Interviewer: The target is the bacterial transcriptional regulator MgrA: MQTQNICHDVLVELRKIMRAIDLHSKKLMQSFGLTGPQMIILKEIIKAERMPISLLAKNASLSHATVTSILDRLAKKEYVVRVRDVEDKRKIYVQASEQAKELISRAPALLQENFIEEFIKLEDWEQSLLLSSLQRIASMMNAKKIDASPILINHDIE

The starting binder is: MSEEEFEEIAERAIRIVRENSDRERIERQLLRLMEDLSNEDLEELMSRLYRSGNPHLAFILRSIV

Computed backbone of the complex, before any changes:
């Protein structure tokens, strides 16, 4: 197999991944009126009953700014409420409304959840191989910007 | 939103990414740009970016909104 053919195949697989995320996002919006990150955050809040915003950001692997923005949108839809901790007034907890719990009970598994379910079944060596391969690809695509950029600023877009 | 409004917002989003190297600044400016868009408008914007050859920007937005 020629090196150019392998490079092309890698790019095709990346586009398939991006397409899968796009199609899943469209389906969630059509069915629930929520984005993927909004669904992730809402599911985390429901699972924990009551959750500090900082822990929510950590659990979802999102920045505090992004979590705050998502919570604002969920609050506008009356899916979450913010409650200030009585003992430590600097702590804010979030709780899901009953309407949100009803909505989530009808939600299909998220793309991320399905991926995780399959990924944990893999042997350690295969998990490491997949991670290493993706880290290398990410480095190749964003080498100059990664040191300063938090995320996937794809050179092809710029 | 009209097609012209979507195009203007998309161009501003592209400019934010192009003109900044600090990820936190990019994220904050994108979040502010998107602040007043409905979820439906957000999804349409991200879909338009994907179809118009900006899949990476669409992916970035999908990860923060």
């Amino acid at each position: 197999m020629q090196t150019q053919n392998i490079c092309h195949d890698v790019l095709v697989e990346l586009r398939k991944i991006m397409r899968a995320i796009d199609l899943h996002s469209k389906k969630l919006m059509q069915s629930f009126g929520l984005t993927g990150p909004q669904m992730i955050i809402l599911k985390e809040i429901i699972k924990a009953e009551r959750m500090p915003i900082s822990l929510l950001a950590k659990n979802a692997s999102l920045s505090h700014a992004t979590v705050t923005s998502i919570l604002d949108r969920l609050a506008k839809k009356e899916y979450v409420v913010r409650v200030r901790d009585v003992e430590d007034k600097r702590k804010i907890y979030v709780q899901a409304s009953e309407q949100a719990k009803e909505l989530i009970s009808r939600a299909p598994a998220l793309l991320q959840e399905n991926f995780i379910e399959e990924f944990i079944k893999l042997e350690d060596w295969e998990q490491s191989l997949l991670l290493s391969s993706l880290q290398r690809i990410a480095s190749m695509m964003n080498a100059k910007k990664i040191d300063a950029s938090p995320i996937l600023i794809n050179h092809d877009i710029e | 939103m009209s097609e012209e409004e979507f195009e203007e917002i998309a161009e501003r989003a592209i400019r934010i990414v192009r003109e900044n190297s600090d990820r936190e600044r990019i994220e904050r400016q994108l979040l502010r740009l998107m602040e007043d868009l409905s979820n439906e408008d957000l999804e349409e914007l991200m879909s338009r970016l994907y179809r118009s050859g900006n899949p990476h920007l669409a992916f970035i937005l999908r990860s923060i909104v």

Where do they meet?

Designer: Binder helix 2 lies against target S63 to R73, while helices 3 and 4 cover target M18 to M29. The binder's tail reaches target T35 and Q38. All structures and binding outcomes here are computational predictions, and none has been measured.

Interviewer: What do S47→R in helix 3 and R62→Y in helix 4 do together?

Designer: The variant is predicted to bind worse. Originally, binder S47 grazes target D22 and K26, while binder R62 forms a salt bridge with D22 and a hydrogen bond to S25. The variant has no reliable pose, and the two effects can't be separated here.

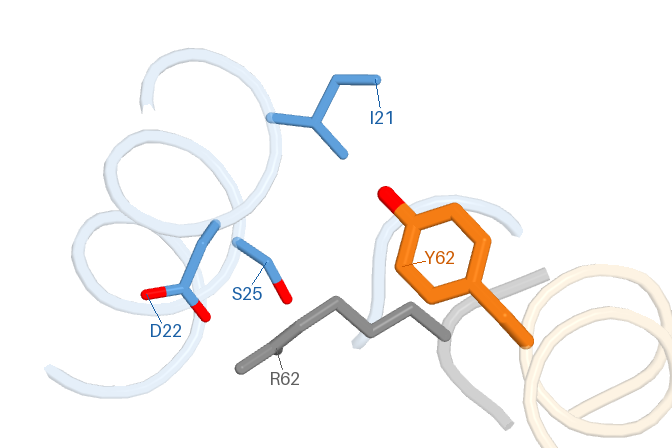
R62→Y beside target I21, D22 and S25, with the old side chain gray, the new one orange and the target blue. Each close-up shows one of several predicted models, with close polar atoms joined by dashes; a bond that most other predictions lack is treated as absent in the text.

Interviewer: And R23→G in helix 2 with L42→F in helix 3?

Designer: Computed binding goes down, with no dependable placement. Binder R23 only brushes target P150, and binder L42 rests against target R73. Glycine could loosen the helix, or phenylalanine could crowd R73.

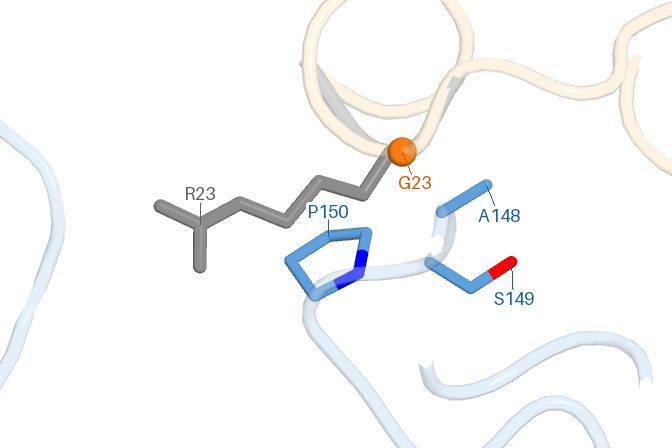
R23→G overlaid on the earlier pose, near target A148, S149 and P150.

Interviewer: How about L31→D in helix 2 with V65→L at the tail?

Designer: That variant is inferior by the score, and its pose is uncertain. Binder L31 sits against target A65 and S69, where a charge may be costly to bury. Binder V65 bonds to target T35 and Q38 through its backbone. Either change could be responsible.

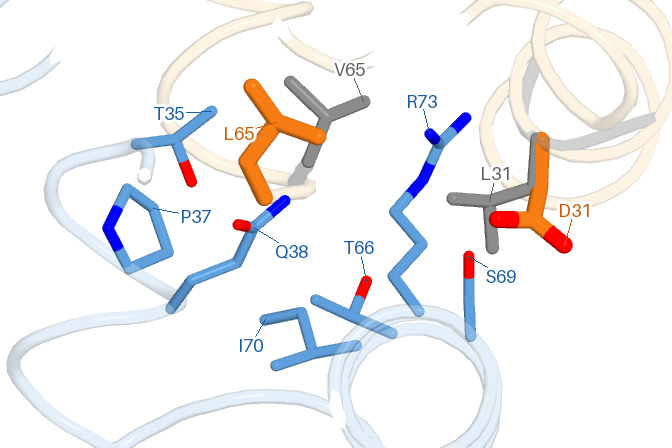
L31→D and V65→L overlaid on the earlier pose, near target T35, Q38, T66, S69 and R73.

Interviewer: What about S47→R alone?

Designer: It is predicted to be deleterious, and no clear pose emerges. A long, positive side chain may fit poorly beside target K26. This change could therefore account for the earlier loss alongside R62→Y.

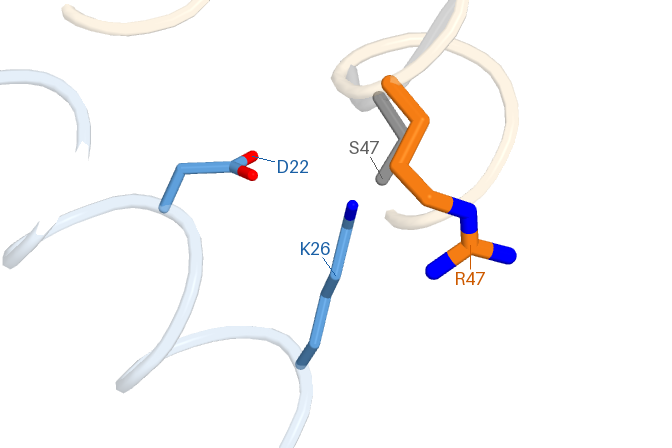
S47→R overlaid on the earlier pose, near target D22 and K26.

Interviewer: And L31→T by itself?

Designer: Computed binding falls, again without a trustworthy pose. Threonine is shorter and more polar than leucine, so it probably covers target A65 and S69 less well. The starting design remains the running best.

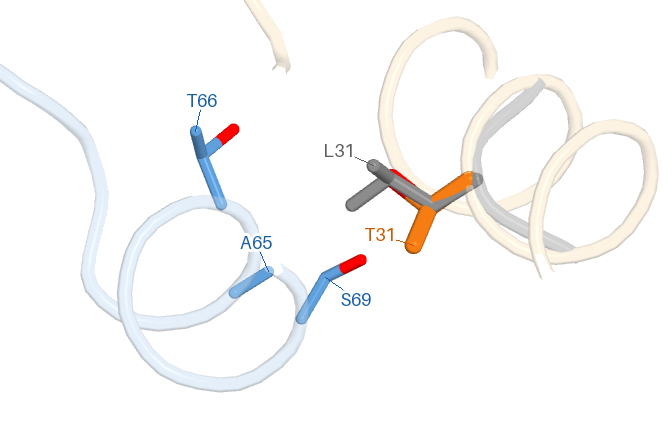
L31→T overlaid on the earlier pose, near target A65, T66 and S69.

Interviewer: What happens with M34→V in helix 2?

Designer: It is predicted to bind better and becomes the running best. Both residues hydrogen-bond to target R73 through the backbone. The pose shifts, however, and binder L31 now also touches target T66, so the smaller side chain may help the helix settle.

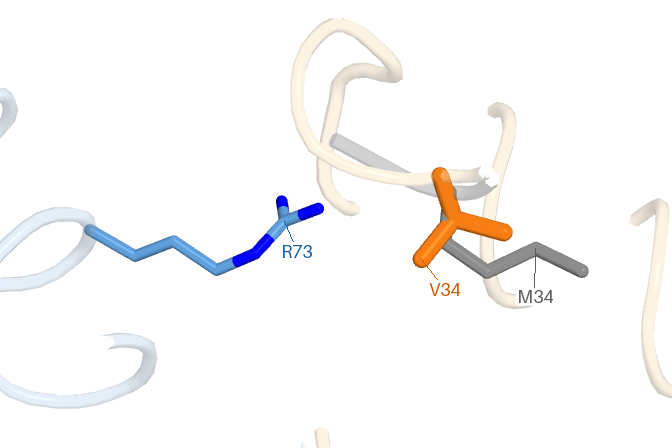
M34→V beside target R73.

Interviewer: How do L42→I and E43→N fare in helix 3?

Designer: Computed binding drops sharply, leaving no reliable pose. In the running best, binder L42 lies against target R73, and binder E43 hydrogen-bonds to target S25 while touching K26 and M29. Asparagine may fall short, or isoleucine's branch may fit badly.

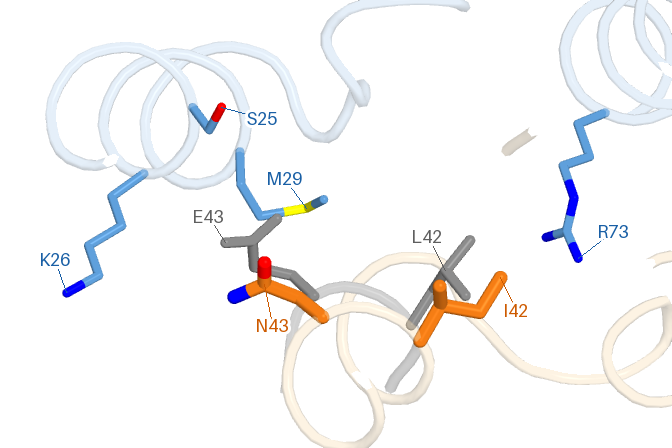
L42→I and E43→N with target S25, K26, M29 and R73.

Interviewer: And E43→F alone?

Designer: It is far inferior by the score, with no credible placement. Although the glutamate sits near the like charge of target D22, phenylalanine can neither bond to S25 nor complement the positive K26. Glutamate's reach and polarity seem to outweigh the repulsion.

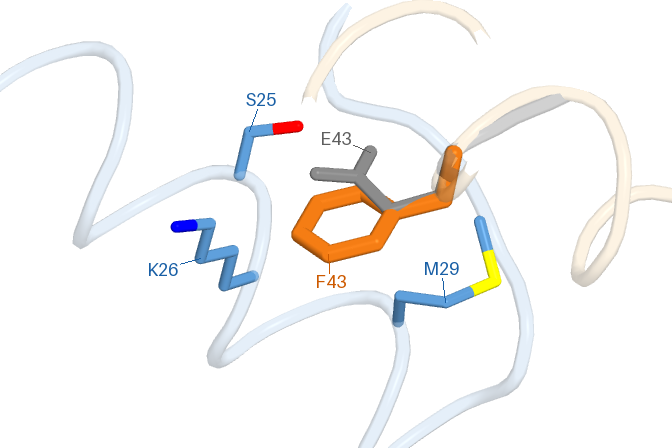
E43→F overlaid on the earlier pose, near target S25, K26 and M29.

Interviewer: What does L31→M do?

Designer: The variant is predicted to bind much worse, and its pose is unresolved. Methionine is hydrophobic too, but unbranched and more flexible. The patch of target A65, T66 and S69 apparently needs leucine's shape as well as its nonpolar surface.

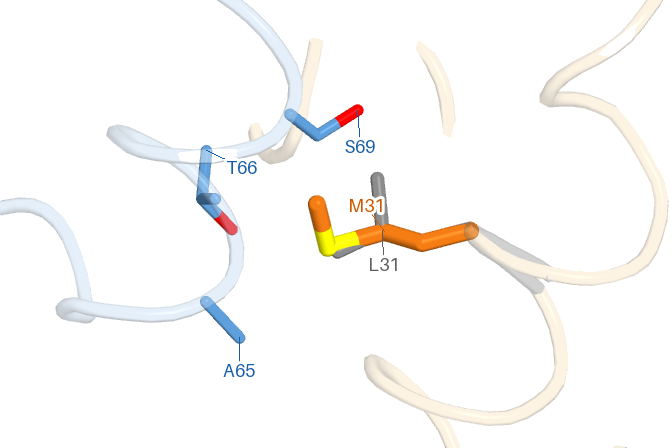
L31→M overlaid on the earlier pose, near target A65, T66 and S69.

Interviewer: How about P55→L, at the start of helix 4?

Designer: It is predicted to be beneficial and carries forward. Proline hardly reaches target M18 in the running best, whereas leucine rests against it. That nonpolar contact plausibly outweighs the lost hydrogen bond between binder E27 and target S63.

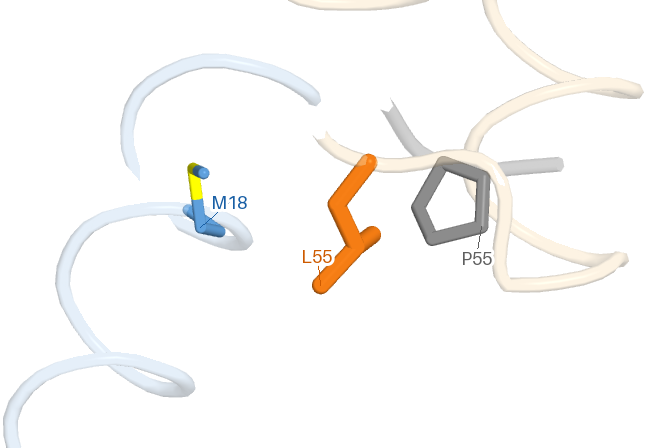
P55→L beside target M18.

Interviewer: And N54→Y, in the loop before helix 4, with R62→Y?

Designer: Computed binding goes up, giving a new running best. Binder Y62 gives up arginine's salt bridge but hydrogen-bonds to target D22, and its ring spreads over M18, I21, D22 and S25. Position 54 has no steady contact before or after. The pose shifts, adding hydrogen bonds from binder S47 to target D22 and binder H56 to target N142. The ring seems suited to this partly nonpolar patch, but neither change is isolated.

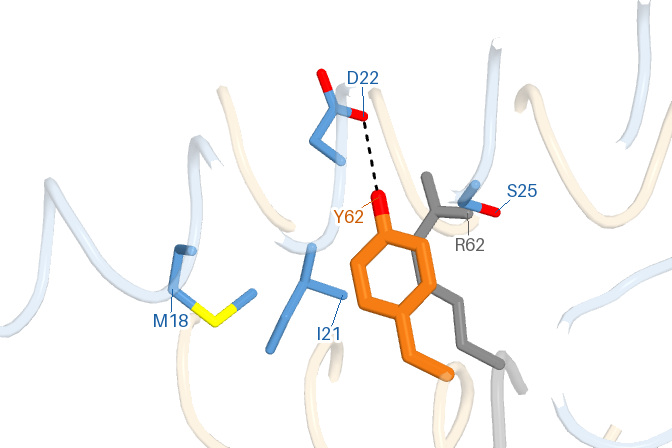
R62→Y with target M18, I21, D22 and S25.

Interviewer: What of L37→F, in the loop after helix 2, with S52→N in helix 3?

Designer: The pair is superior by the score, and both are kept. Binder F37 preserves the backbone bond to target R73, and N52 grazes target P150 and N154, where serine has no steady contact. Binder E27 gains bonds to target S63 and T66, and binder R28 meets target A65. Meanwhile, binder N39 loses its bond to R73, and L55 leaves M18. The benefit may be indirect, through a better-seated helix 2.

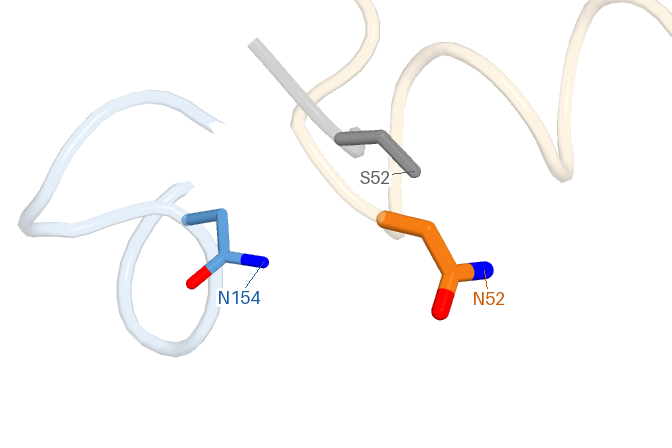
S52→N beside target N154.

Interviewer: And L31→G with L57→I in helix 4?

Designer: They are predicted to be strongly deleterious, with no dependable pose. Glycine removes the side chain covering target A65, T66 and S69, a likely cause given the other results there. Isoleucine might also disturb binder L57's backbone bond to target D147.

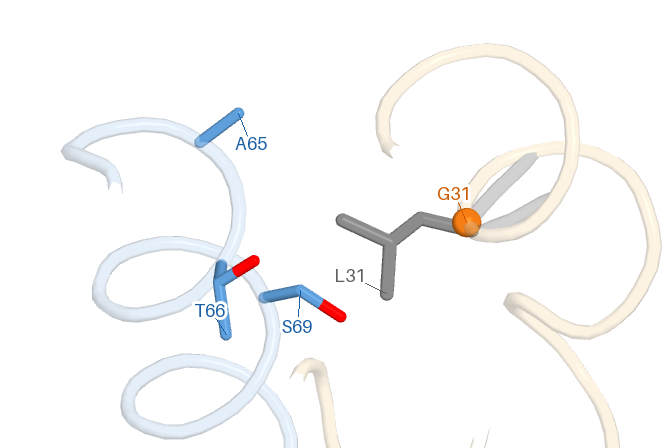
L31→G overlaid on the earlier pose, near target A65, T66 and S69.

Interviewer: What does V65→T do?

Designer: Computed binding goes down. The backbone bonds to target T35 and Q38 survive, while binder H56 loses touch with target I146. These contacts don't clearly explain the decline.

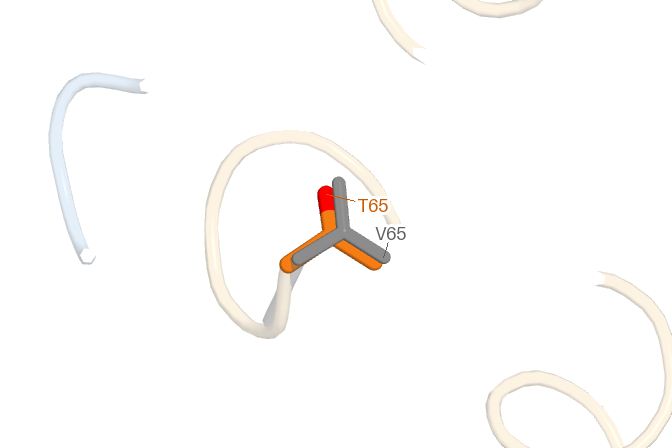
V65→T, with no target residue close enough to be drawn.

Interviewer: How about E40→Q in helix 3?

Designer: It is predicted to be roughly neutral and isn't kept. Glutamine touches target M29 more lightly than glutamate, and binder H56 slips off target I146. The charge here seems to matter little.

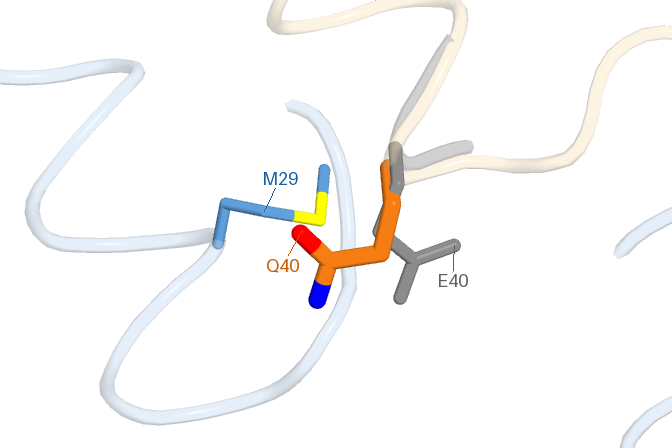
E40→Q beside target M29.

Interviewer: And S47→R on the present running best?

Designer: It is predicted to bind far worse. Serine by now hydrogen-bonds to both target D22 and K26. Arginine makes a salt bridge with D22 but loses the K26 bond, and binder E43 also loses contact with K26. Its bulk and charge probably disturb that lysine.

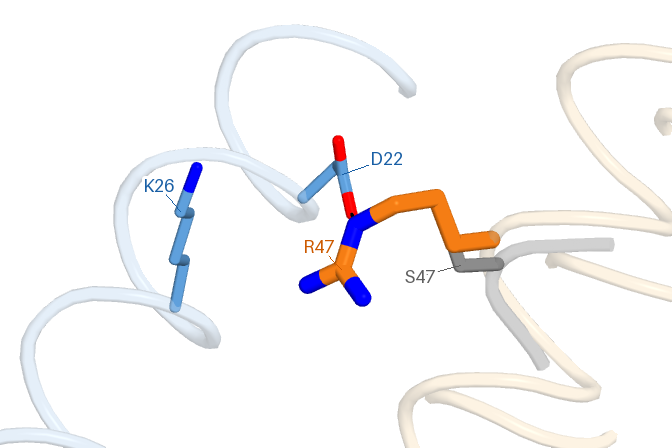
S47→R with target D22 and K26.

Interviewer: Which design is best overall?

Designer: The one carrying M34→V, L37→F, S52→N, N54→Y, P55→L and R62→Y. It is far superior to the start by the score, with a confidently predicted interface. In that model, binder Y54 lies against target D147 and P150, and binder L55 against target I151.

Its sequence is: MSEEEFEEIAERAIRIVRENSDRERIERQLLRLVEDFSNEDLEELMSRLYRNGYLHLAFILYSIV

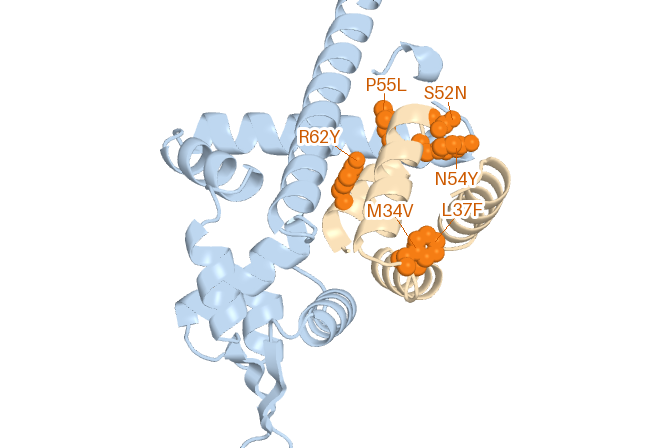
The whole final complex, with the target pale blue, the binder pale orange and the changed side chains as orange spheres.

Interviewer: So what does this target want from a binder?

Designer: The predictions favor leucine at binder position 31, against target A65, T66 and S69. Around target D22, S25 and K26, they favor a long polar glutamate at 43 and a small hydrogen-bonding serine at 47. Binder Y50, F59 and Y62 give aromatic cover to the surface around target M18, though Y62 is favored only as part of a pair. Valine is preferred at 34 and 65, and leucine at 55. Backbone bonds from binder 34 and 37 to target R73, 56 and 57 to D147, and 65 to T35 and Q38 complete the modelled interface.

The predictions argue against replacing binder L31, even with another hydrophobic residue, against phenylalanine at 43, and against arginine at 47, despite the salt bridge it can form.